# A helical minibinder against NifB

The target was NifB, a bacterial protein that helps build the FeMo cofactor of nitrogenase. The site combined short helices, strands and a proline-rich loop.

Target sequence, possibly a single domain: MKVAFATQDLRRVDAHFGWAKNIAIYDVAPSGHVFLKAVEFEGDLKEDGDDDKLAPKIEAIKDCAILYVAAIGGAGAARVVANNIHPIKVNKPENILALLEKLERVLKGTPPPWLRKALAKDQRRTFEFDE

Starting binder, 65 residues: QNNKLSKKEKEEFIQALLKLMSQNKKYIKEVKSSEEYSDEEKKEIIEFFQLILDQYEEIYREYVQ

Backbone model:
């Protein structure tokens, strides 16, 4: 399953979702994790008409199951959850690799239904079967 | 100018959020009473899902306001 991290330095979850410089995306399974990409975002101080400031970030994480943030506003959180993405607010800046290791251990157990669905949801993308 | 969810989307979001909160509360209780996990495993699993539950409760309070 894909997991996103709101980050300034690509090492820690230390960013508010609305102002994150970067979103780092990993693929995570009980067996381990793989870095997929980092998406960079500019500060948005422009009046680009009616442009939605969160739309680029939502699009970047649209296929992720989990979003780690240092903070998130109510409207942003509602849109993230409406896209079947589960936001997790860390209480202090945490190392991304440490969070990935915790998540791997959780996934080795018997996770709740919503997390099992997230693992199964990637079947058309992650399977290498012909057709 | 925030793009807000429609009335129907807001209702669906609230119901989804309440269902997720209920699932996590039930799961935490099951882990606490389980004999299949060590005390250390219980602590890690409960802390992880408690963080998720706390976030959902915060979103619910902010959103319903």
């Amino acid at each position: 399953m894909k997991v996103a991290f709101a980050t300034q330095d690509l090492r820690r979850v230390d960013a508010h979702f609305g102002w994150a410089k970067n979103i780092a995306i990993y693929d995570v399974a009980p067996s381990g994790h793989v870095f997929l990409k980092a998406v960079e975002f500019e500060g948005d101080l422009k009046e680009d008409g009616d442009d939605d400031k969160l739309a680029p970030k939502i699009e970047a994480i649209k296929d992720c199951a989990i979003l780690y943030v240092a903070a998130i506003g109510g409207a942003g959180a509602a849109r993230v959850v409406a896209n079947n993405i589960h936001p997790i607010k860390v209480n202090k800046p945490e190392n991304i690799l440490a969070l990935l290791e915790k998540l791997e251990r959780v996934l080795k157990g018997t996770p709740p239904p919503w997390l099992r669905k997230a693992l199964a949801k990637d079947q058309r993308r992650t399977f290498e079967f012909d057709e | 100018q925030n793009n807000k969810l429609s009335k129907k989307e807001k209702e669906e979001f609230i119901q989804a959020l309440l269902k997720l909160m209920s699932q996590n509360k039930k799961y935490i209780k099951e882990v606490k009473s389980s004999e299949e996990y060590s005390d250390e495993e219980k602590k890690e699993i409960i802390e992880f899902f408690q963080l998720i539950l706390d976030q959902y409760e915060e979103i619910y309070r902010e959103y319903v306001q």

All structures and outcomes described here were predicted by computation, and none was measured in an experiment.

## The two binder helices and the target's nonpolar surface

The mutant N24Q, F48Y, Q55R, I59V was a poorer predicted binder than the start. Originally, Asn24 in the binder's first helix hydrogen-bonded to target Trp114. In the second helix, Phe48 lay against target Ile88, Leu103 and Val106, Gln55 met target Pro87 and the Lys89 backbone, and Ile59 touched target Ala77. The mutant could not be placed reliably, and no single replacement could be blamed.

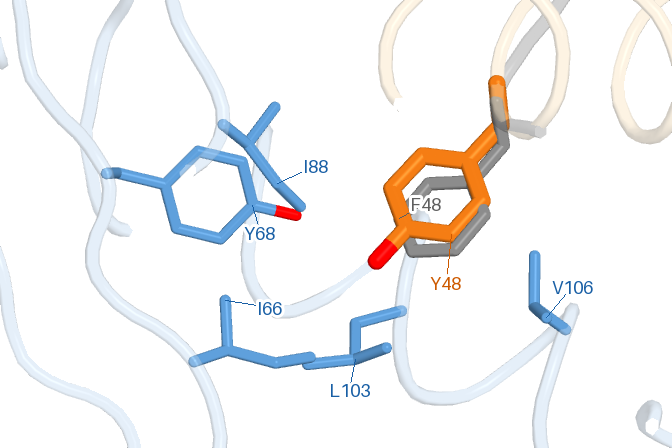
F48Y overlaid on the earlier pose, with the old side chain gray, the new one orange, and target Ile66, Tyr68, Ile88, Leu103 and Val106 blue. In every panel, a dashed line is a polar contact in that particular model; a bond that most other predictions lack is treated as absent in the text.

F49R with Y63F also gave a poorer predicted binder than the start, with no dependable pose. On the second helix, Phe49 had nestled among target Val106, Pro112, Trp114 and Leu115, while Tyr63 touched target Ala78. A charge in that nonpolar cluster was a plausible cost, although Y63F may have contributed.

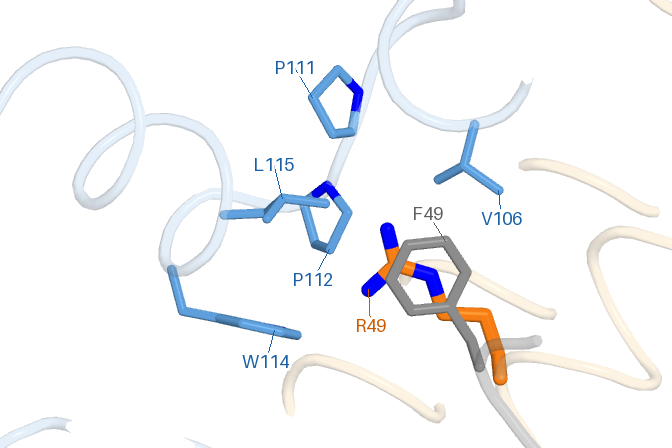
F49R overlaid on the earlier pose, near target Val106, Pro112, Trp114 and Leu115.

F48L alone made a better predicted binder and became the current lead. Leucine kept target Ile88 and traded Leu103 and Val106 for Tyr68. Elsewhere, binder Gln1 reached target Ala75 and binder Gln23 engaged target Pro113 and the Trp114 backbone, while binder Tyr27 let go of target Thr110. The smaller side chain may have let the helices settle differently.

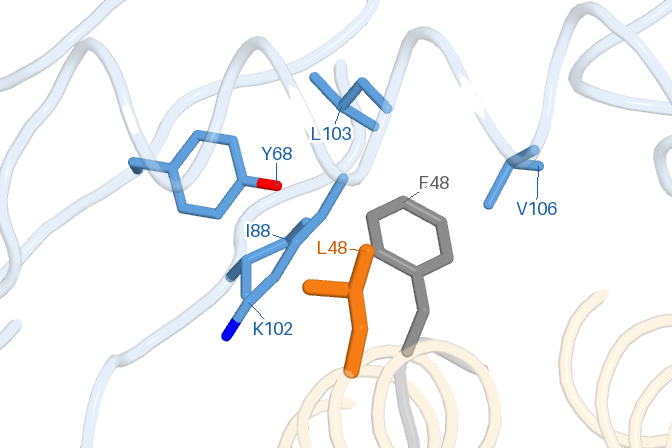
F48L among target Tyr68, Ile88, Leu103 and Val106.

With K29S, the mutant was about as good a predicted binder as the current lead, and it was set aside. Neither residue at this first-helix position touched the target steadily. The salt bridge from binder Glu58 to target Lys89 disappeared without evident cost.

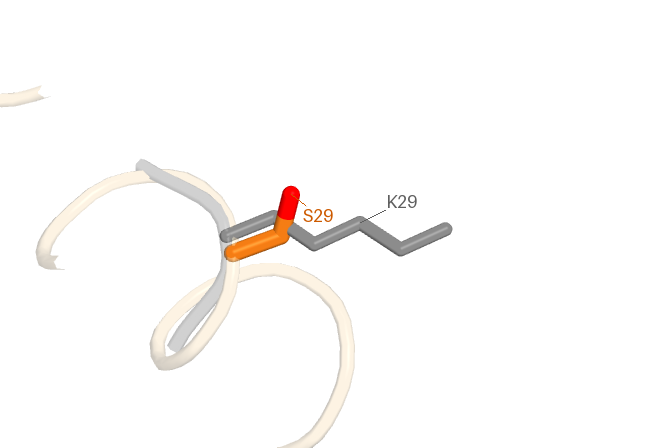
K29S, with no target residue near enough to draw.

## The second helix along the target's strand

I52L and E62I together yielded a better predicted binder, and both were carried forward. Leu52 retained target Ile88 and Trp114 and added His86. Ile62 rested against target Gly74, which the glutamate had only grazed. Closer nonpolar packing at either position could explain the gain.

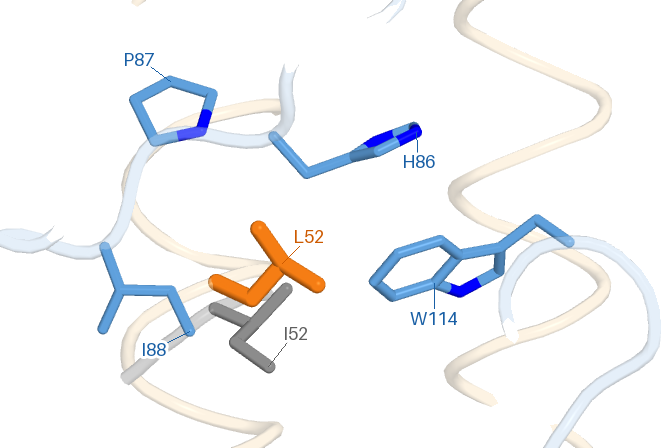
I52L beside target His86, Pro87, Ile88 and Trp114.

The combination E41L, E44K, F49A, Y56A was a far poorer predicted binder than the current lead and had no reliable placement. Binder Glu41 had leaned on target Arg105, and Glu44 had formed a salt bridge with it. Binder Phe49 had covered target Val106 and Pro112, while Tyr56 touched target Val81 and hydrogen-bonded to His86. Charge repulsion and the loss of aromatic bulk were both likely costs, but could not be separated.

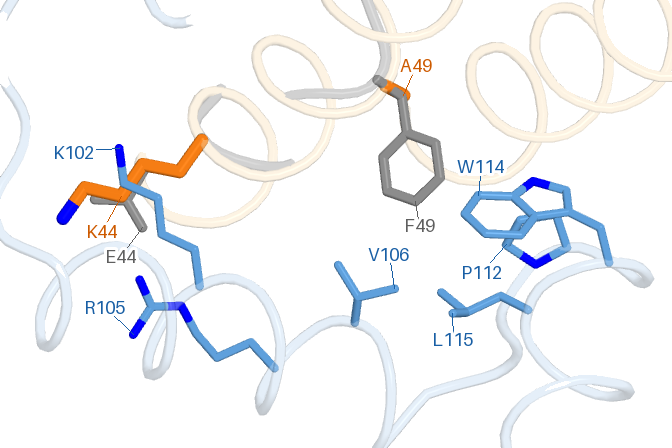
E44K and F49A overlaid on the earlier pose, near target Lys102, Arg105, Val106 and Pro112.

Q55T produced a poorer predicted binder. Glutamine had touched target Ala77 and Pro87, whereas threonine lay along Pro87, Ile88 and Lys89 and hydrogen-bonded to the Lys89 backbone. However, binder Phe13, Leu52 and Ile59 lost target Ala82, His86 and Ala78, respectively. Those losses may have outweighed the local gain in this background.

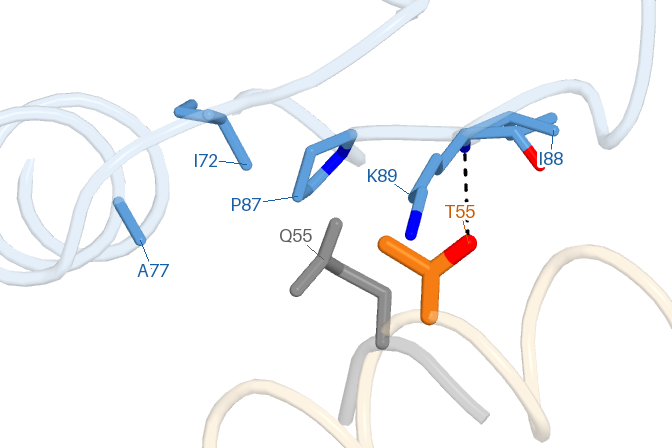
Q55T with target Ala77, Pro87, Ile88 and Lys89.

Pairing L51Q with L52F likewise left a poorer predicted binder than the current lead. Gln51 still touched target Ile88, and Phe52 extended the leucine's reach to target Ile66 and Pro87. Binder Tyr37 lost its hydrogen bond to the target Arg105 backbone, and binder Leu48 left target Tyr68. A polar amide may have suited Ile88 less well than leucine did, though L51Q was never tried alone.

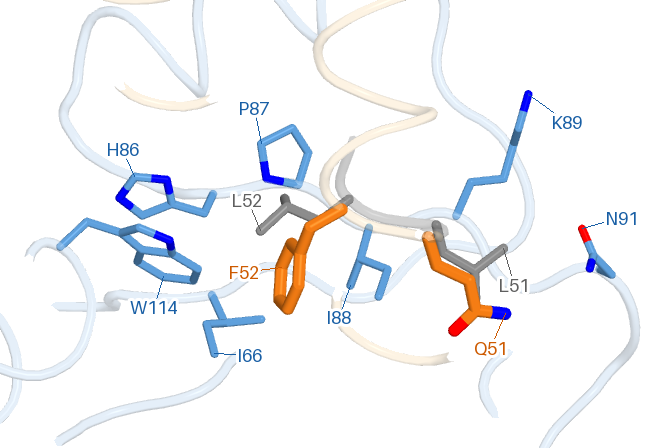
L52F and L51Q near target Ile66, His86, Pro87, Ile88 and Trp114.

## Around the target's proline-rich loop and Trp114

Q23W with Y27K, both in the first helix, was a far poorer predicted binder. Gln23 had touched target Pro113 and hydrogen-bonded to the Trp114 backbone, and Tyr27 had lain against target Pro111 and Pro112. No trustworthy pose emerged. Aromatic rings stack well on prolines, so losing the tyrosine may have hurt, as may the bulk of the new tryptophan.

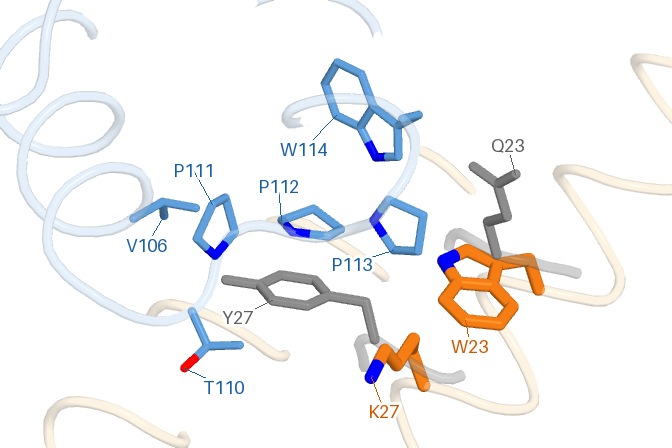
Q23W and Y27K by target Pro111, Pro112, Pro113 and Trp114.

L48F plus L52F gave a predicted binder comparable to the current lead, which stayed in place. Phe48 added target Leu103 and Val106, and Phe52 added target Ile66 and Pro87. Meanwhile, binder Tyr37, Glu41 and Ile45 lost contacts with target Arg105 or Val106. The larger rings seemed to redistribute the packing without improving it overall.

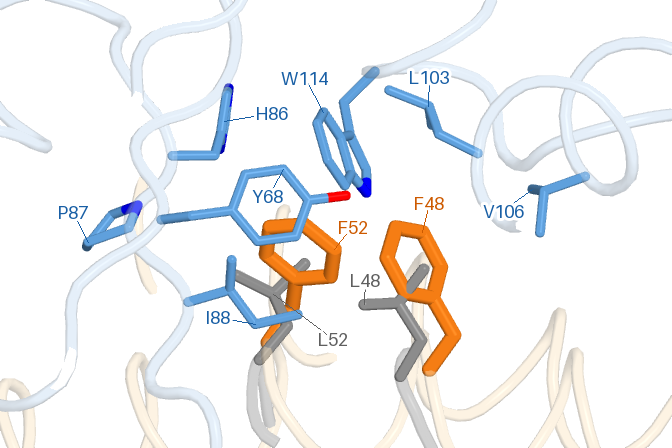
L52F and L48F among target Tyr68, His86, Ile88, Leu103, Val106 and Trp114.

The mutant K4G, K10R, L52F, I62L was a better predicted binder and became the current lead. Phe52 reached target Ile66 while keeping His86, Ile88 and Trp114, and Leu62 touched target Gly74 as isoleucine had. Binder positions 4, in a loop, and 10, in the first helix, made no lasting contact before or after. The ring offered a possible explanation, but L52F had also appeared in mutants that did not improve, so the credit belonged to the set.

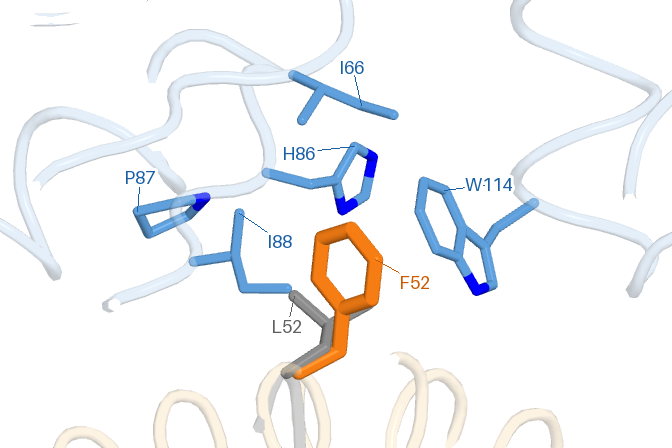
L52F against target Ile66, His86, Pro87, Ile88 and Trp114.

## The binder's connecting loop

E35S made neither a better nor a poorer predicted binder and was not kept. Consistent with this, neither glutamate nor serine held a steady contact with the target.

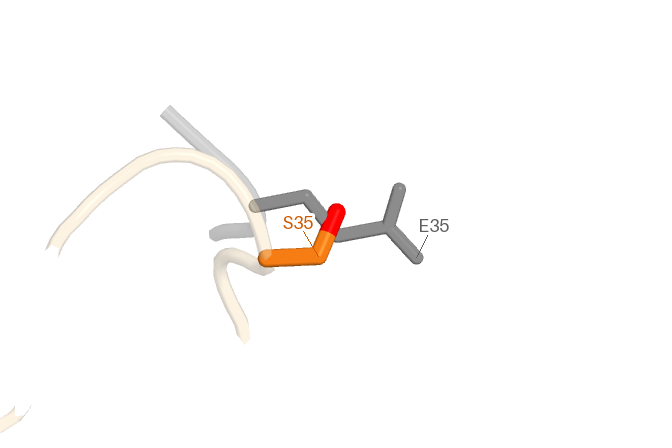
E35S, with no target residue within drawing range.

Next door, E36S also left the mutant about level with the current lead as a predicted binder, so Glu36 stayed. The glutamate had only brushed target Gly109 and Thr110, and serine made no persistent contact. That glancing touch apparently contributed little.

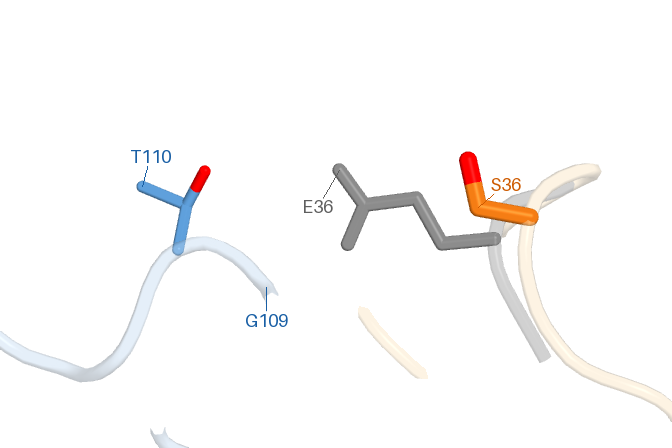
E36S near target Gly109 and Thr110.

## The target's strand and the interface rim

L51M with L62Y, both in the second helix, resulted in a poorer predicted binder. Met51 kept target Ile88 and added Val90, while Tyr62 kept target Gly74 and added Ala75. These wider contacts did not explain the decline.

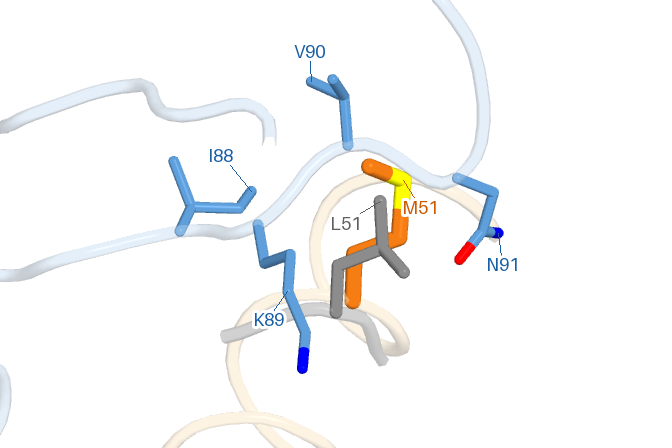
L51M beside target Ile88, Lys89, Val90 and Asn91.

L20K combined with Q55T was a better predicted binder, and both replacements entered the current lead. In the first helix, Leu20 had rested on target His86 and Trp114, whereas lysine only skimmed His86. Thr55 again added target Ile88 and Lys89 to the Pro87 contact, with a hydrogen bond to the Lys89 backbone. Binder Tyr27, Glu36 and Tyr37 gained hydrogen bonds to target Thr110, while binder Gln23 lost its bond to target Trp114. Since Q55T alone had been unfavorable, its value may have depended on Lys20 or on the replacements adopted in between.

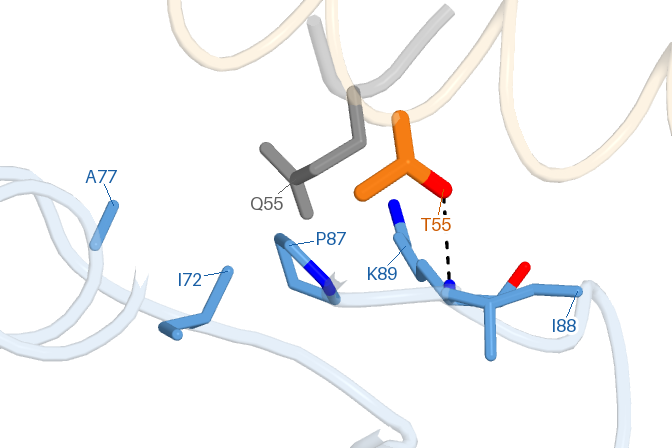
Q55T alongside target Ile72, Ala77, Pro87, Ile88 and Lys89.

Q1S and E30K gave a better predicted binder and were retained. Neither the binder's N-terminal residue nor position 30 in its first helix touched the target steadily, before or after, so the contacts offered no explanation.

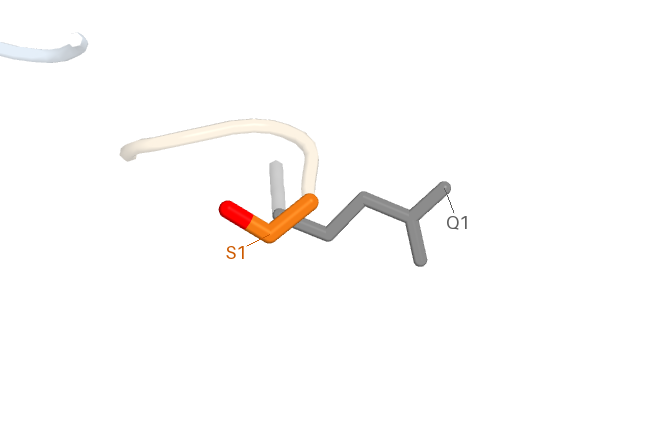
Q1S, with no target residue close enough to show.

## The whole interface

That last mutant was the best design overall and a far better predicted binder than the start. It carried Q1S, K4G, K10R, L20K, E30K, F48L, I52F, Q55T and E62L.

Final sequence: SNNGLSKKEREEFIQALLKKMSQNKKYIKKVKSSEEYSDEEKKEIIELFQLFLDTYEEIYRLYVQ

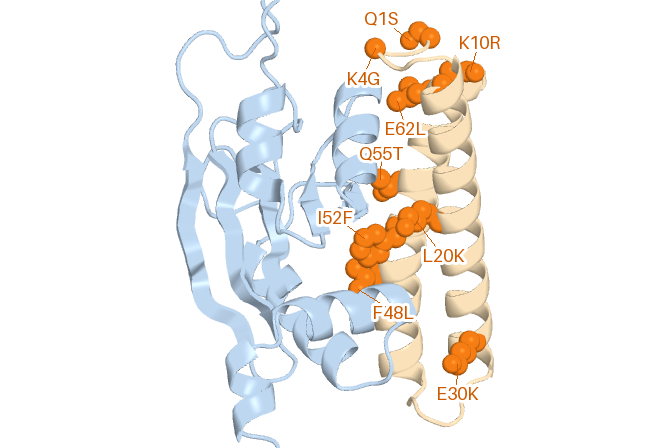
The final complex, with the target pale blue, the binder pale orange and side chains that differ from the start as orange spheres.

The predictions favored a nonpolar face on the binder's second helix: a moderately sized Leu48, aromatic Phe49 against target Val106, Pro112 and Trp114, and aliphatic Leu51 on target Ile88. In the best combination, Phe52 spanned target Ile66, His86 and Trp114. Binder Phe13 and Ile59 extended this face toward target Ala77, Ala78 and Val81.

Around that core, the favored design placed the Tyr27 ring on the target's prolines and acidic Glu44 and Glu58 opposite target Arg105 and Lys89. Hydrogen bonds joined binder Tyr56 to target His86, binder Thr55 to the target Lys89 backbone, and the connecting loop to target Thr110. Phe52 and Thr55 were favored only in particular combinations.

The predictions disfavored mutants that removed the rings at binder positions 27, 49 or 56, reversed the charge at 44 or replaced Leu51, although each of these changes came with others. Extra contact from a larger side chain did not reliably make a better predicted binder.